The target is a cupin domain-containing protein: MSTLPNTSQTPAGTKRGPAENFNGTAWVTMLAAANPTDCTVGDVTFEPGARNNWHSHPAGQLLVVTAGLGYYQEKGQPARQLRAGDAVSIAPGVVHWHGAAPDSLFTHLAINPNVSQGVADWLEPVTDEEYRAAQA

The starting binder is a nanobody, numbered sequentially along its chain: QVQLQESGGGLVQPGGSLRLSCAASGFTFSSFAMYWVRQAPEKGLEWVSTILSDGISTYYKDSVKGRFTVSRDNAKNTLYLQMNSLKPEDAAQYYCARTSLANPYELYRGQGTQVTVSS

Backbone model:
Amino acid sequence: MSTLPNTSQTPAGTKRGPAENFNGTAWVTMLAAANPTDCTVGDVTFEPGARNNWHSHPAGQLLVVTAGLGYYQEKGQPARQLRAGDAVSIAPGVVHWHGAAPDSLFTHLAINPNVSQGVADWLEPVTDEEYRAAQA
Amino acid sequence: QVQLQESGGGLVQPGGSLRLSCAASGFTFSSFAMYWVRQAPEKGLEWVSTILSDGISTYYKDSVKGRFTVSRDNAKNTLYLQMNSLKPEDAAQYYCARTSLANPYELYRGQGTQVTVSS
């Protein structure tokens, strides 16, 4: 499996992350559909300063960082800085967010197992104050 | 096929109330988190509220907390938004939504219902 950094913002099949679930610009390419494995794989690039809303995955998620610098934070916990080669195992139902550092792109694979059980529950935006606090 | 039909919008004075409804069909409603999103003219979609499948866990955009109440009736496949103390900035097309299974970052929306707030 190649782990080459994603250097393109708009390859074929890439869509902009919708504004209701993202602050700033993110690009999503779905690499693997749920059929037949019940597992999806997305390749997601956040532009500098961009992040998704708070959310959870009913069946959990694996993130594998392939390029750039970003943050990951579970609700009620300190934020964690992530870089290429890092991975996060996100337990079912854990509310979290992730996104790019202010001056870097952030690219990761998102692996969603058992999506027939539910794929994502999207919640409120991450405020500028919350995002800034992650940088401390 | 998934269908979402919003209703209950209208014209109201500042400080007034409206109750929006969304009739859902074509999926197991009780298994999905449901969303209200809105769009003012020439603006992007904006998240307003989430209610999880349990019908208890609710979340709101800060500017509507204390004024809006999201609820659902899983037996009737219906989502609701009670909007009190409406302000001009709440005027928008309001959409009921659920997640897309093909792309977890996207929401499936209905046609929407218009809320207009004018003095």
């Amino acid at each position: 499996m190649s782990t080459l950094p994603n250097t393109s913002q708009t390859p074929a099949g890439t869509k902009r992350g919708p504004a209701e679930n993202f602050n700033g610009t993110a690009w999503v390419t779905m690499l693997a559909a749920a059929n037949p494995t019940d597992c999806t794989v997305g390749d997601v690039t956040f532009e500098p300063g961009a992040r998704n809303n708070w959310h959870s995955h009913p069946a959990g998620q694996l993130l594998v960082v392939t390029a750039g610098l970003g943050y990951y934070q579970e609700k009620g916990q300190p934020a964690r800085q992530l870089r290429a080669g890092d991975a996060v195992s996100i337990a079912p139902g854990v509310v979290h967010w992730h996104g790019a550092a202010p001056d870097s792109l952030f690219t990761h694979l998102a692996i969603n197992p058992n999506v027939s059980q539910g794929v994502a529950d999207w919640l409120e935006p991450v405020t500028d104050e919350e995002y800034r606090a992650a940088q401390a | 096929q998934v269908q979402l039909q919003e209703s209950g919008g209208g014209l109201v004075q500042p400080g007034g109330s409206l109750r929006l409804s969304c009739a859902a069909s074509g999926f197991t409603f009780s298994s999905f988190a449901m969303y209200w999103v809105r769009q003012a003219p020439e603006k992007g979609l904006e998240w307003v509220s989430t209610i999880l499948s349990d019908g208890i866990s609710t979340y709101y955009k800060d500017s509507v907390k204390g004024r809006f109440t999201v609820s659902r009736d899983n037996a009737k496949n219906t989502l609701y938004l009670q909007m009190n103390s409406l302000k001009p900035e709440d005027a928008a097309q309001y959409y009921c939504a659920r997640t897309s299974l093909a792309n977890p970052y996207e929401l499936y929306r209905g046609q929407g219902t218009q809320v207009t707030v004018s003095s």

All structures and binding effects described here are computed predictions, and none has been measured.

## Positions 33 and 107

The nanobody's Ala33, in CDR1, rests against target Asp121, and its Leu107, in CDR3, against target Glu20. Is pairing p.Ala33Ser with p.Leu107Phe enhancing, neutral or detrimental for predicted affinity?

Enhancing, and this variant becomes the parent, the design on which further mutations are made. Ser33 hydrogen-bonds to Asp121, while Phe107 reaches target Pro18, Asn21 and Trp122. A hydroxyl suits a carboxylate, and a ring covers more surface than leucine. Either could outweigh the backbone hydrogen bond lost between binder Tyr105 and target Asn21.

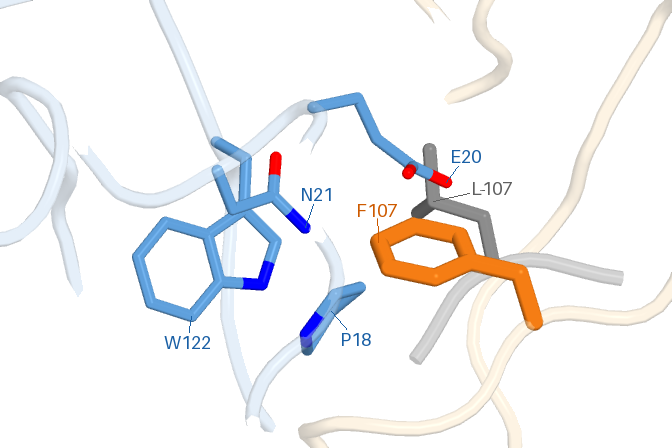
The p.Leu107Phe site, with the old side chain gray, the new one orange, and target Pro18, Glu20, Asn21 and Trp122 blue. These views use one predicted model apiece and draw its polar contacts as dashes; the text goes by what most predictions agree on, which may be fewer bonds.

## Positions 99 and 107

In CDR3, p.Thr99Met replaces a threonine that grazes target Val119, Ala120 and Trp122, and p.Phe107Asn replaces the ring just added. Which is predicted to bind more tightly, variant or parent?

The parent, by a wide margin. Met99 sits more snugly against those residues and Asn107 hydrogen-bonds to target Glu20, but the ring's packing disappears, as does the backbone hydrogen bond between binder Pro104 and target Trp122. Those losses probably dominate.

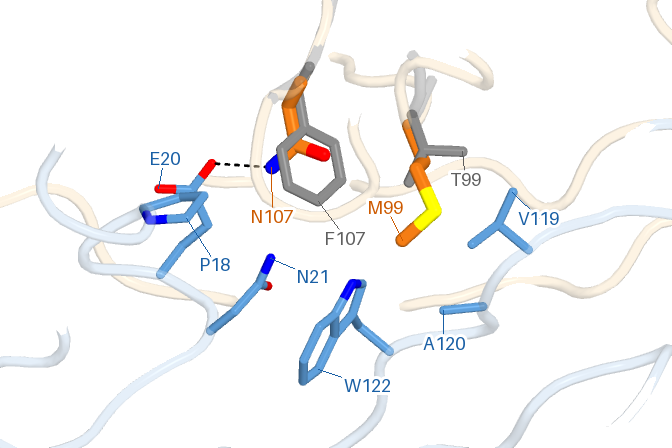
Mutations p.Phe107Asn and p.Thr99Met among target Pro18, Glu20, Asn21, Val119 and Trp122.

## Positions 104, 106 and 107

The parent's Pro104 touches target Val119, its Glu106 forms a salt bridge with target Lys15, and its Phe107 lies against target Pro18, Asn21 and Trp122. Are p.Pro104Glu, p.Glu106Tyr and p.Phe107Leu together good or bad for modelled binding?

Neither, so the parent stays. Glu104 adds hydrogen bonds to target Gln61 and Asn112. Tyr106 trades the salt bridge for packing against Lys15 and Pro18 and a hydrogen bond to the backbone of target Arg16. Leu107 makes only glancing contact, so gains and losses may cancel.

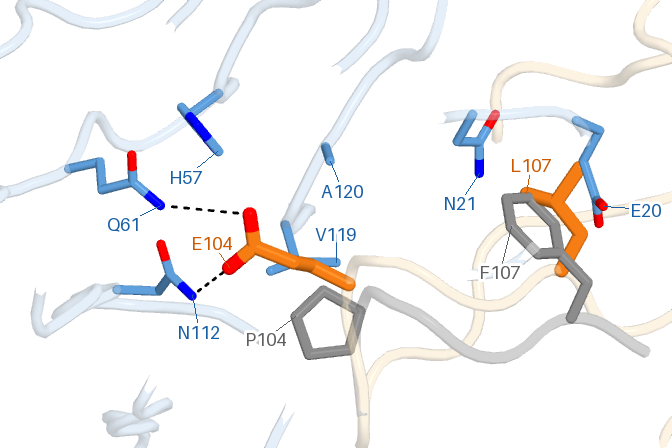
Mutations p.Pro104Glu and p.Phe107Leu with target Glu20, Asn21, Gln61, Asn112 and Val119.

## Position 52

Leu52, in CDR2, leans on target Asp121. Does p.Leu52Asn enhance predicted affinity, leave it alone or reduce it?

It reduces it sharply, and the variant cannot be placed reliably on the target. Asparagine is close to leucine in size but polar, so nonpolar packing may matter here, even beside a charged residue.

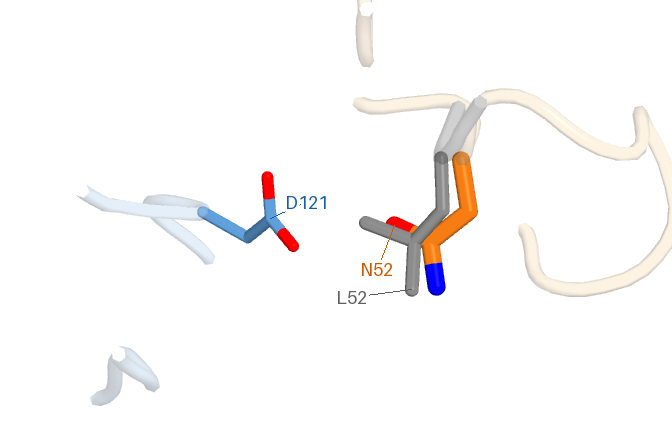
The p.Leu52Asn site beside target Asp121.

## Position 104

Besides touching target Val119, the binder's Pro104 hydrogen-bonds through its backbone to target Trp122. With p.Pro104Glu alone, is variant or parent expected to hold more tightly?

The variant, which becomes the new parent. Glu104 keeps both contacts and again hydrogen-bonds to target Gln61 and Asn112, whose amides are natural donors to a carboxylate. Binder Tyr105 also gains a hydrogen bond to target Asn52. The accompanying changes at 106 and 107 probably masked this benefit earlier.

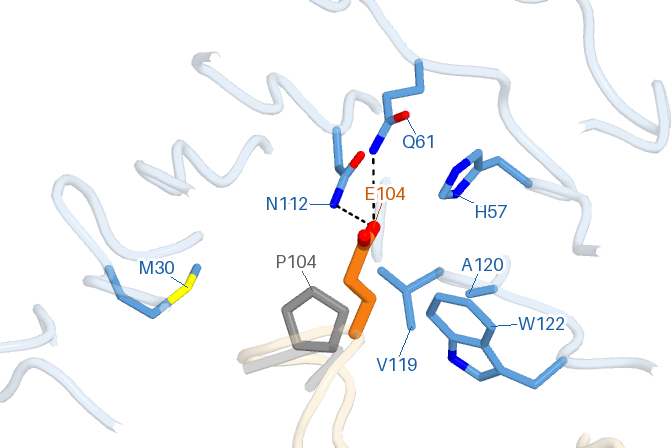
Mutation p.Pro104Glu amid target Gln61, Asn112, Val119 and Trp122.

## Positions 59, 98 and 105

Binder Tyr59 lies on target Leu123, while binder Arg98 has no lasting target contact. In CDR3, Tyr105 nestles among target Pro18, Phe22, Val28 and Trp122. Good or bad for predicted binding: p.Tyr59Leu, p.Arg98Lys and p.Tyr105Trp?

Very bad, and no trustworthy binding arrangement emerges. Tryptophan may crowd the site at 105, or leucine may cover Leu123 poorly, but the three effects cannot be separated.

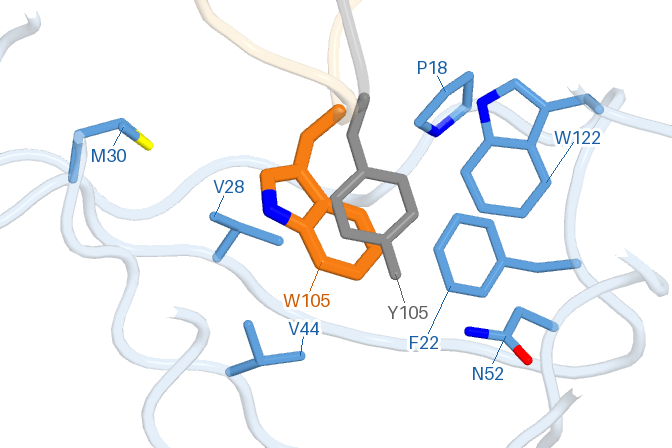
The p.Tyr105Trp site with target Pro18, Phe22, Val28, Asn52 and Trp122.

## Positions 33, 50 and 59

The binder's Ser33 hydrogen-bonds to target Asp121, and its Thr50 to the backbone of target Trp122. Thr50 also joins its CDR2 neighbor Tyr59 against target Leu123. Would you class p.Ser33His, p.Thr50Met and p.Tyr59Val together as enhancing, neutral or detrimental?

Strongly detrimental to computed affinity, with the nanobody's placement left uncertain. Two small hydroxyl side chains give way to larger ones that may not fit, and valine offers Leu123 less surface than a ring does.

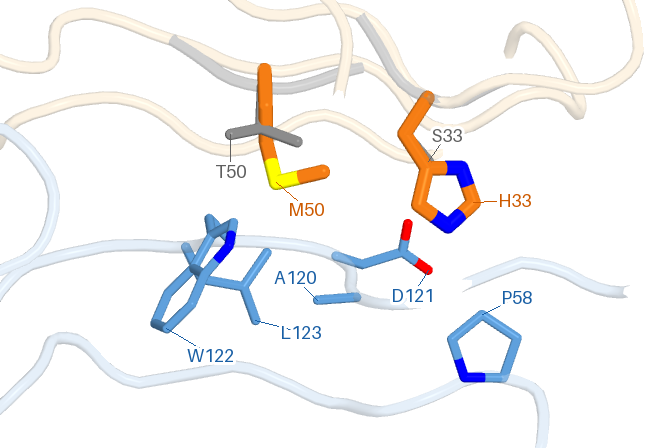
Mutations p.Thr50Met and p.Ser33His, laid onto the parent's pose, near target Asp121, Trp122 and Leu123.

## Positions 26, 98 and 106

Here p.Gly26Ile and p.Arg98Met alter binder residues with no persistent target partner, and p.Glu106Tyr replaces the glutamate paired with target Lys15. Which binds more tightly in the prediction, variant or parent?

The parent, by far. The nanobody shifts, Tyr106 finds no stable contact, and binder Tyr35 and Tyr105 lose hydrogen bonds to the target. Since tyrosine at 106 was tolerated in an earlier combination, the other mutations may be responsible, perhaps by reshaping the loops.

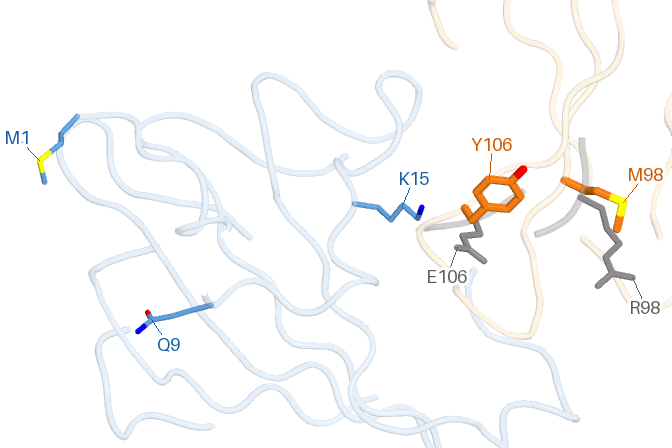
Mutations p.Glu106Tyr and p.Arg98Met with target Met1, Gln9 and Lys15.

## Positions 28, 50 and 59

Binder Thr28 makes no regular contact, whereas Thr50 and Tyr59 in CDR2 both touch target Leu123, and Thr50 bonds to the target backbone. Is combining p.Thr28Gly, p.Thr50Phe and p.Tyr59Phe good or bad for expected binding?

Very bad, and the modelled complex is too uncertain to read contacts from. Both variants that enlarge Thr50 fare poorly, suggesting a need for its small size or hydroxyl, although both also change Tyr59.

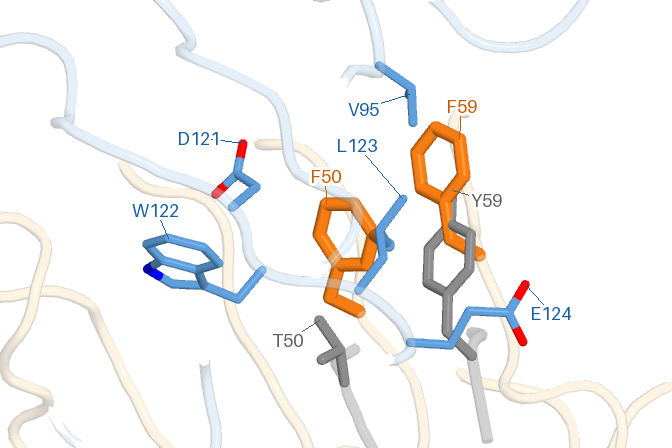
Mutations p.Thr50Phe and p.Tyr59Phe near target Asp121, Trp122, Leu123 and Glu124.

## Positions 53, 100 and 103

On the binder, Ser53 has no steady partner, Ser100 brushes target Val119, and Asn103 rests on target Met30. Do p.Ser53Lys, p.Ser100Asp and p.Asn103Asp raise predicted affinity, preserve it or lower it?

They raise it, and all three pass into the parent. Asp103 keeps the Met30 contact and adds a salt bridge to target Lys15, while Lys53 and Asp100 only skim the target. The pose shifts, bringing binder Ala102 onto target Val115, and binder Tyr105 onto target Met30 and Val44 but away from target Asn52 and Trp122. The new charge pair is a plausible cause, though it is not isolated.

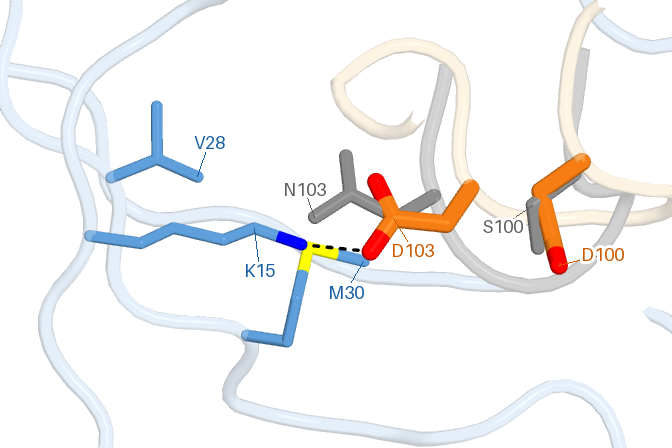
Mutations p.Asn103Asp and p.Ser100Asp with target Lys15, Val28 and Met30.

## Positions 59 and 103

Mutation p.Tyr59Trp enlarges the ring on target Leu123, and p.Asp103Trp replaces the aspartate that meets target Lys15 and Met30. Does variant or parent have the tighter computed binding?

The parent does. Trp59 still touches Leu123, and Trp103 spreads over target Val28, Thr29, Met30 and Gly42. However, the salt bridge from 103 is gone and binder Tyr105 loses Met30, so the extra bulk may be a poor exchange for the charge.

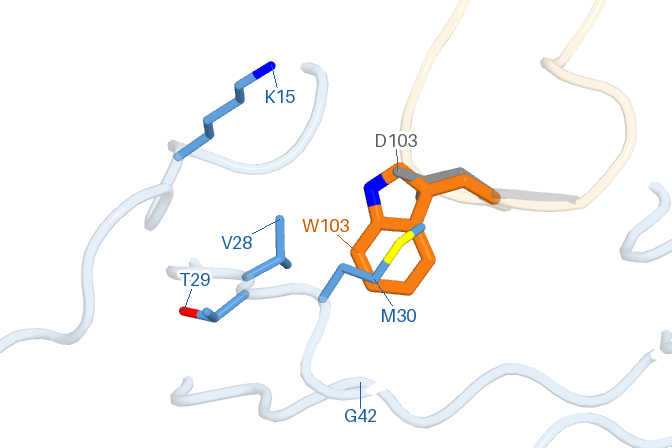
The p.Asp103Trp site with target Lys15, Val28, Thr29, Met30 and Gly42.

## Position 106

Binder Glu106 lies along target Lys15 and pairs with its charge. Is p.Glu106Leu good or bad for predicted binding?

Neither good nor bad, and the parent is kept. Leu106 gives up the salt bridge but still touches the lysine. The charge at 106 seems dispensable, perhaps because binder Asp103 also pairs with Lys15.

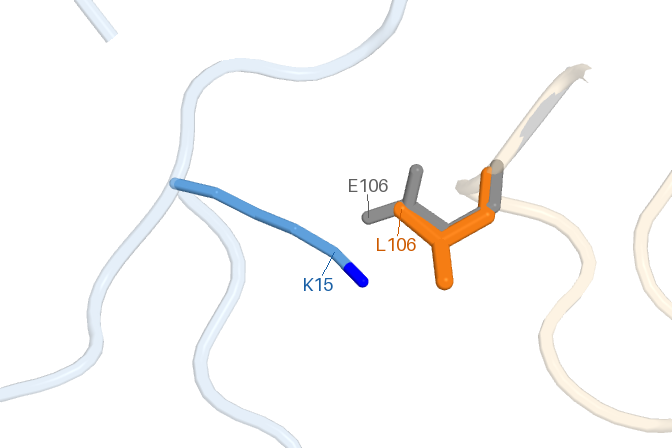
The p.Glu106Leu site beside target Lys15.

## Position 102

Ala102, in CDR3, sits against target Val115. Is the modelled effect of p.Ala102Asn on affinity enhancing, neutral or detrimental?

Neutral, so alanine stays. Asn102 exchanges that contact for a hydrogen bond to the backbone of target Ala34, and nearby packing rearranges. The new bond may only just repay the lost contact and the cost of taking an amide out of water.

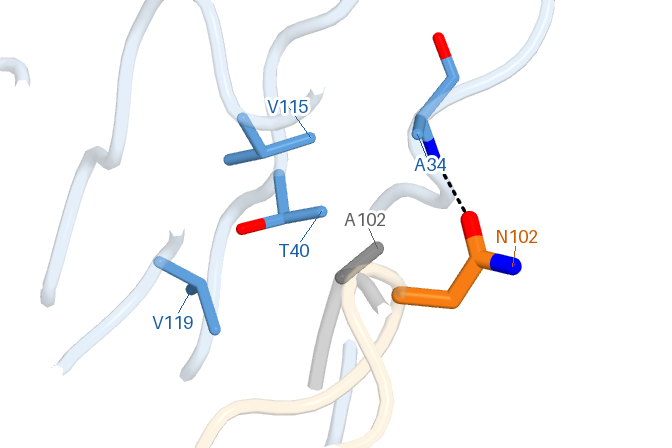
Mutation p.Ala102Asn among target Ala34, Thr40, Val115 and Val119.

## Position 104 again

Binder Glu104 hydrogen-bonds to target Gln61, Asn112 and, through its backbone, Trp122. Mutation p.Glu104Asp keeps the charge on a side chain one carbon shorter. Which version is predicted to bind more tightly?

The parent, and by a lot. Asp104 still touches target Val119 but loses all those bonds, and binder Ala102 leaves target Val115. Even proline kept the backbone bond, so a carboxylate that falls short of its partners may unsettle the loop as well.

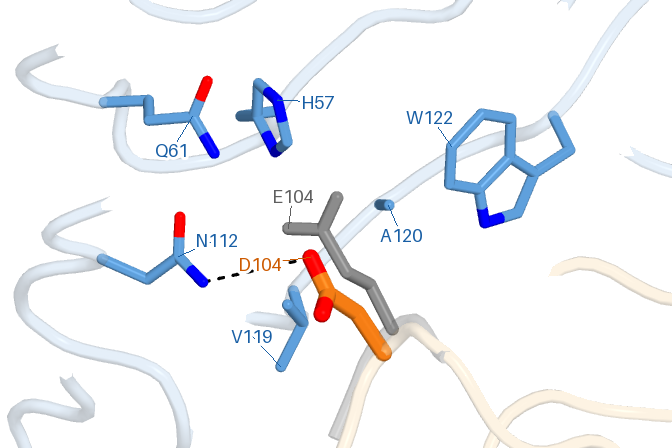
The p.Glu104Asp site with target His57, Gln61, Asn112, Val119 and Trp122.

## Positions 53, 58 and 107

The binder's Lys53 just reaches target Gln117, its Thr58 has no consistent contact, and its Phe107 now lies against target Glu20 and Trp122. Good or bad for computed binding: p.Lys53Pro, p.Thr58Lys and p.Phe107Leu?

Very bad, so the parent stands. Neither Pro53 nor Lys58 engages the target, Leu107 loses Trp122, and binder Arg109 loses its salt bridge to Glu20. Removing the ring probably contributes, and proline may also strain CDR2.

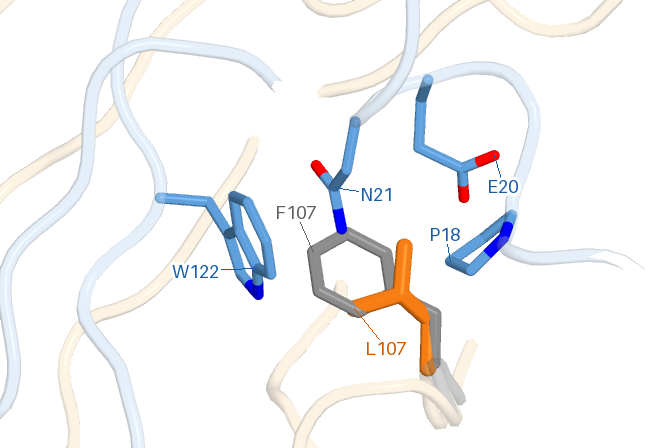
Mutation p.Phe107Leu with target Pro18, Glu20, Asn21 and Trp122.

## What the predictions favor

The best design carries p.Ala33Ser, p.Ser53Lys, p.Ser100Asp, p.Asn103Asp, p.Pro104Glu and p.Leu107Phe. It is predicted to bind far better than the starting nanobody, with a confidently modelled interface.

Its sequence is: QVQLQESGGGLVQPGGSLRLSCAASGFTFSSFSMYWVRQAPEKGLEWVSTILKDGISTYYKDSVKGRFTVSRDNAKNTLYLQMNSLKPEDAAQYYCARTDLADEYEFYRGQGTQVTVSS

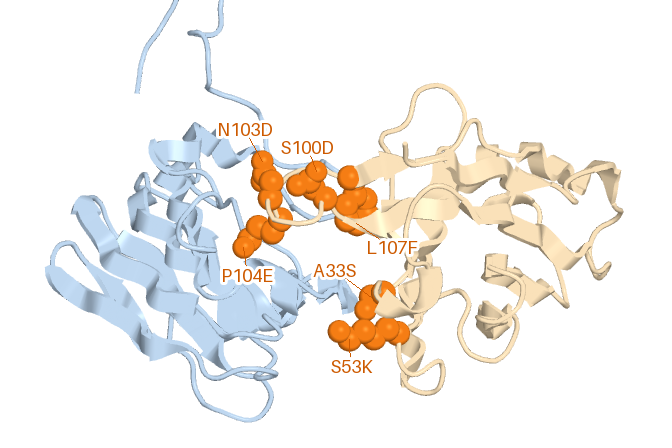
The whole final complex, with the target pale blue, the binder pale orange and side chains that differ from the start as orange spheres.

The predictions favor a binder that grips the target from Asp121 to Pro125. On the nanobody, that means small hydroxyl side chains at 33 and 50, leucine at 52, and the rings of Tyr35, Trp47 and Tyr59, although positions 35 and 47 are untested.

In CDR3, the clearest preference is glutamate at 104, long enough to reach target Gln61 and Asn112. Combined mutations also point to aspartate at 103 for target Lys15, tyrosine at 105 for the nonpolar patch of target Phe22, Val28, Met30 and Val44, and phenylalanine at 107 against target Glu20 and Trp122. Binder positions 102 and 106 are more forgiving, accepting asparagine and leucine respectively.

The predictions argue most directly against aspartate at binder position 104 and asparagine at 52. Less certainly, they discourage bulk at 50 or 103, removing the ring at 107, and changing Gly26 or Arg98, which may support the loops without touching the target.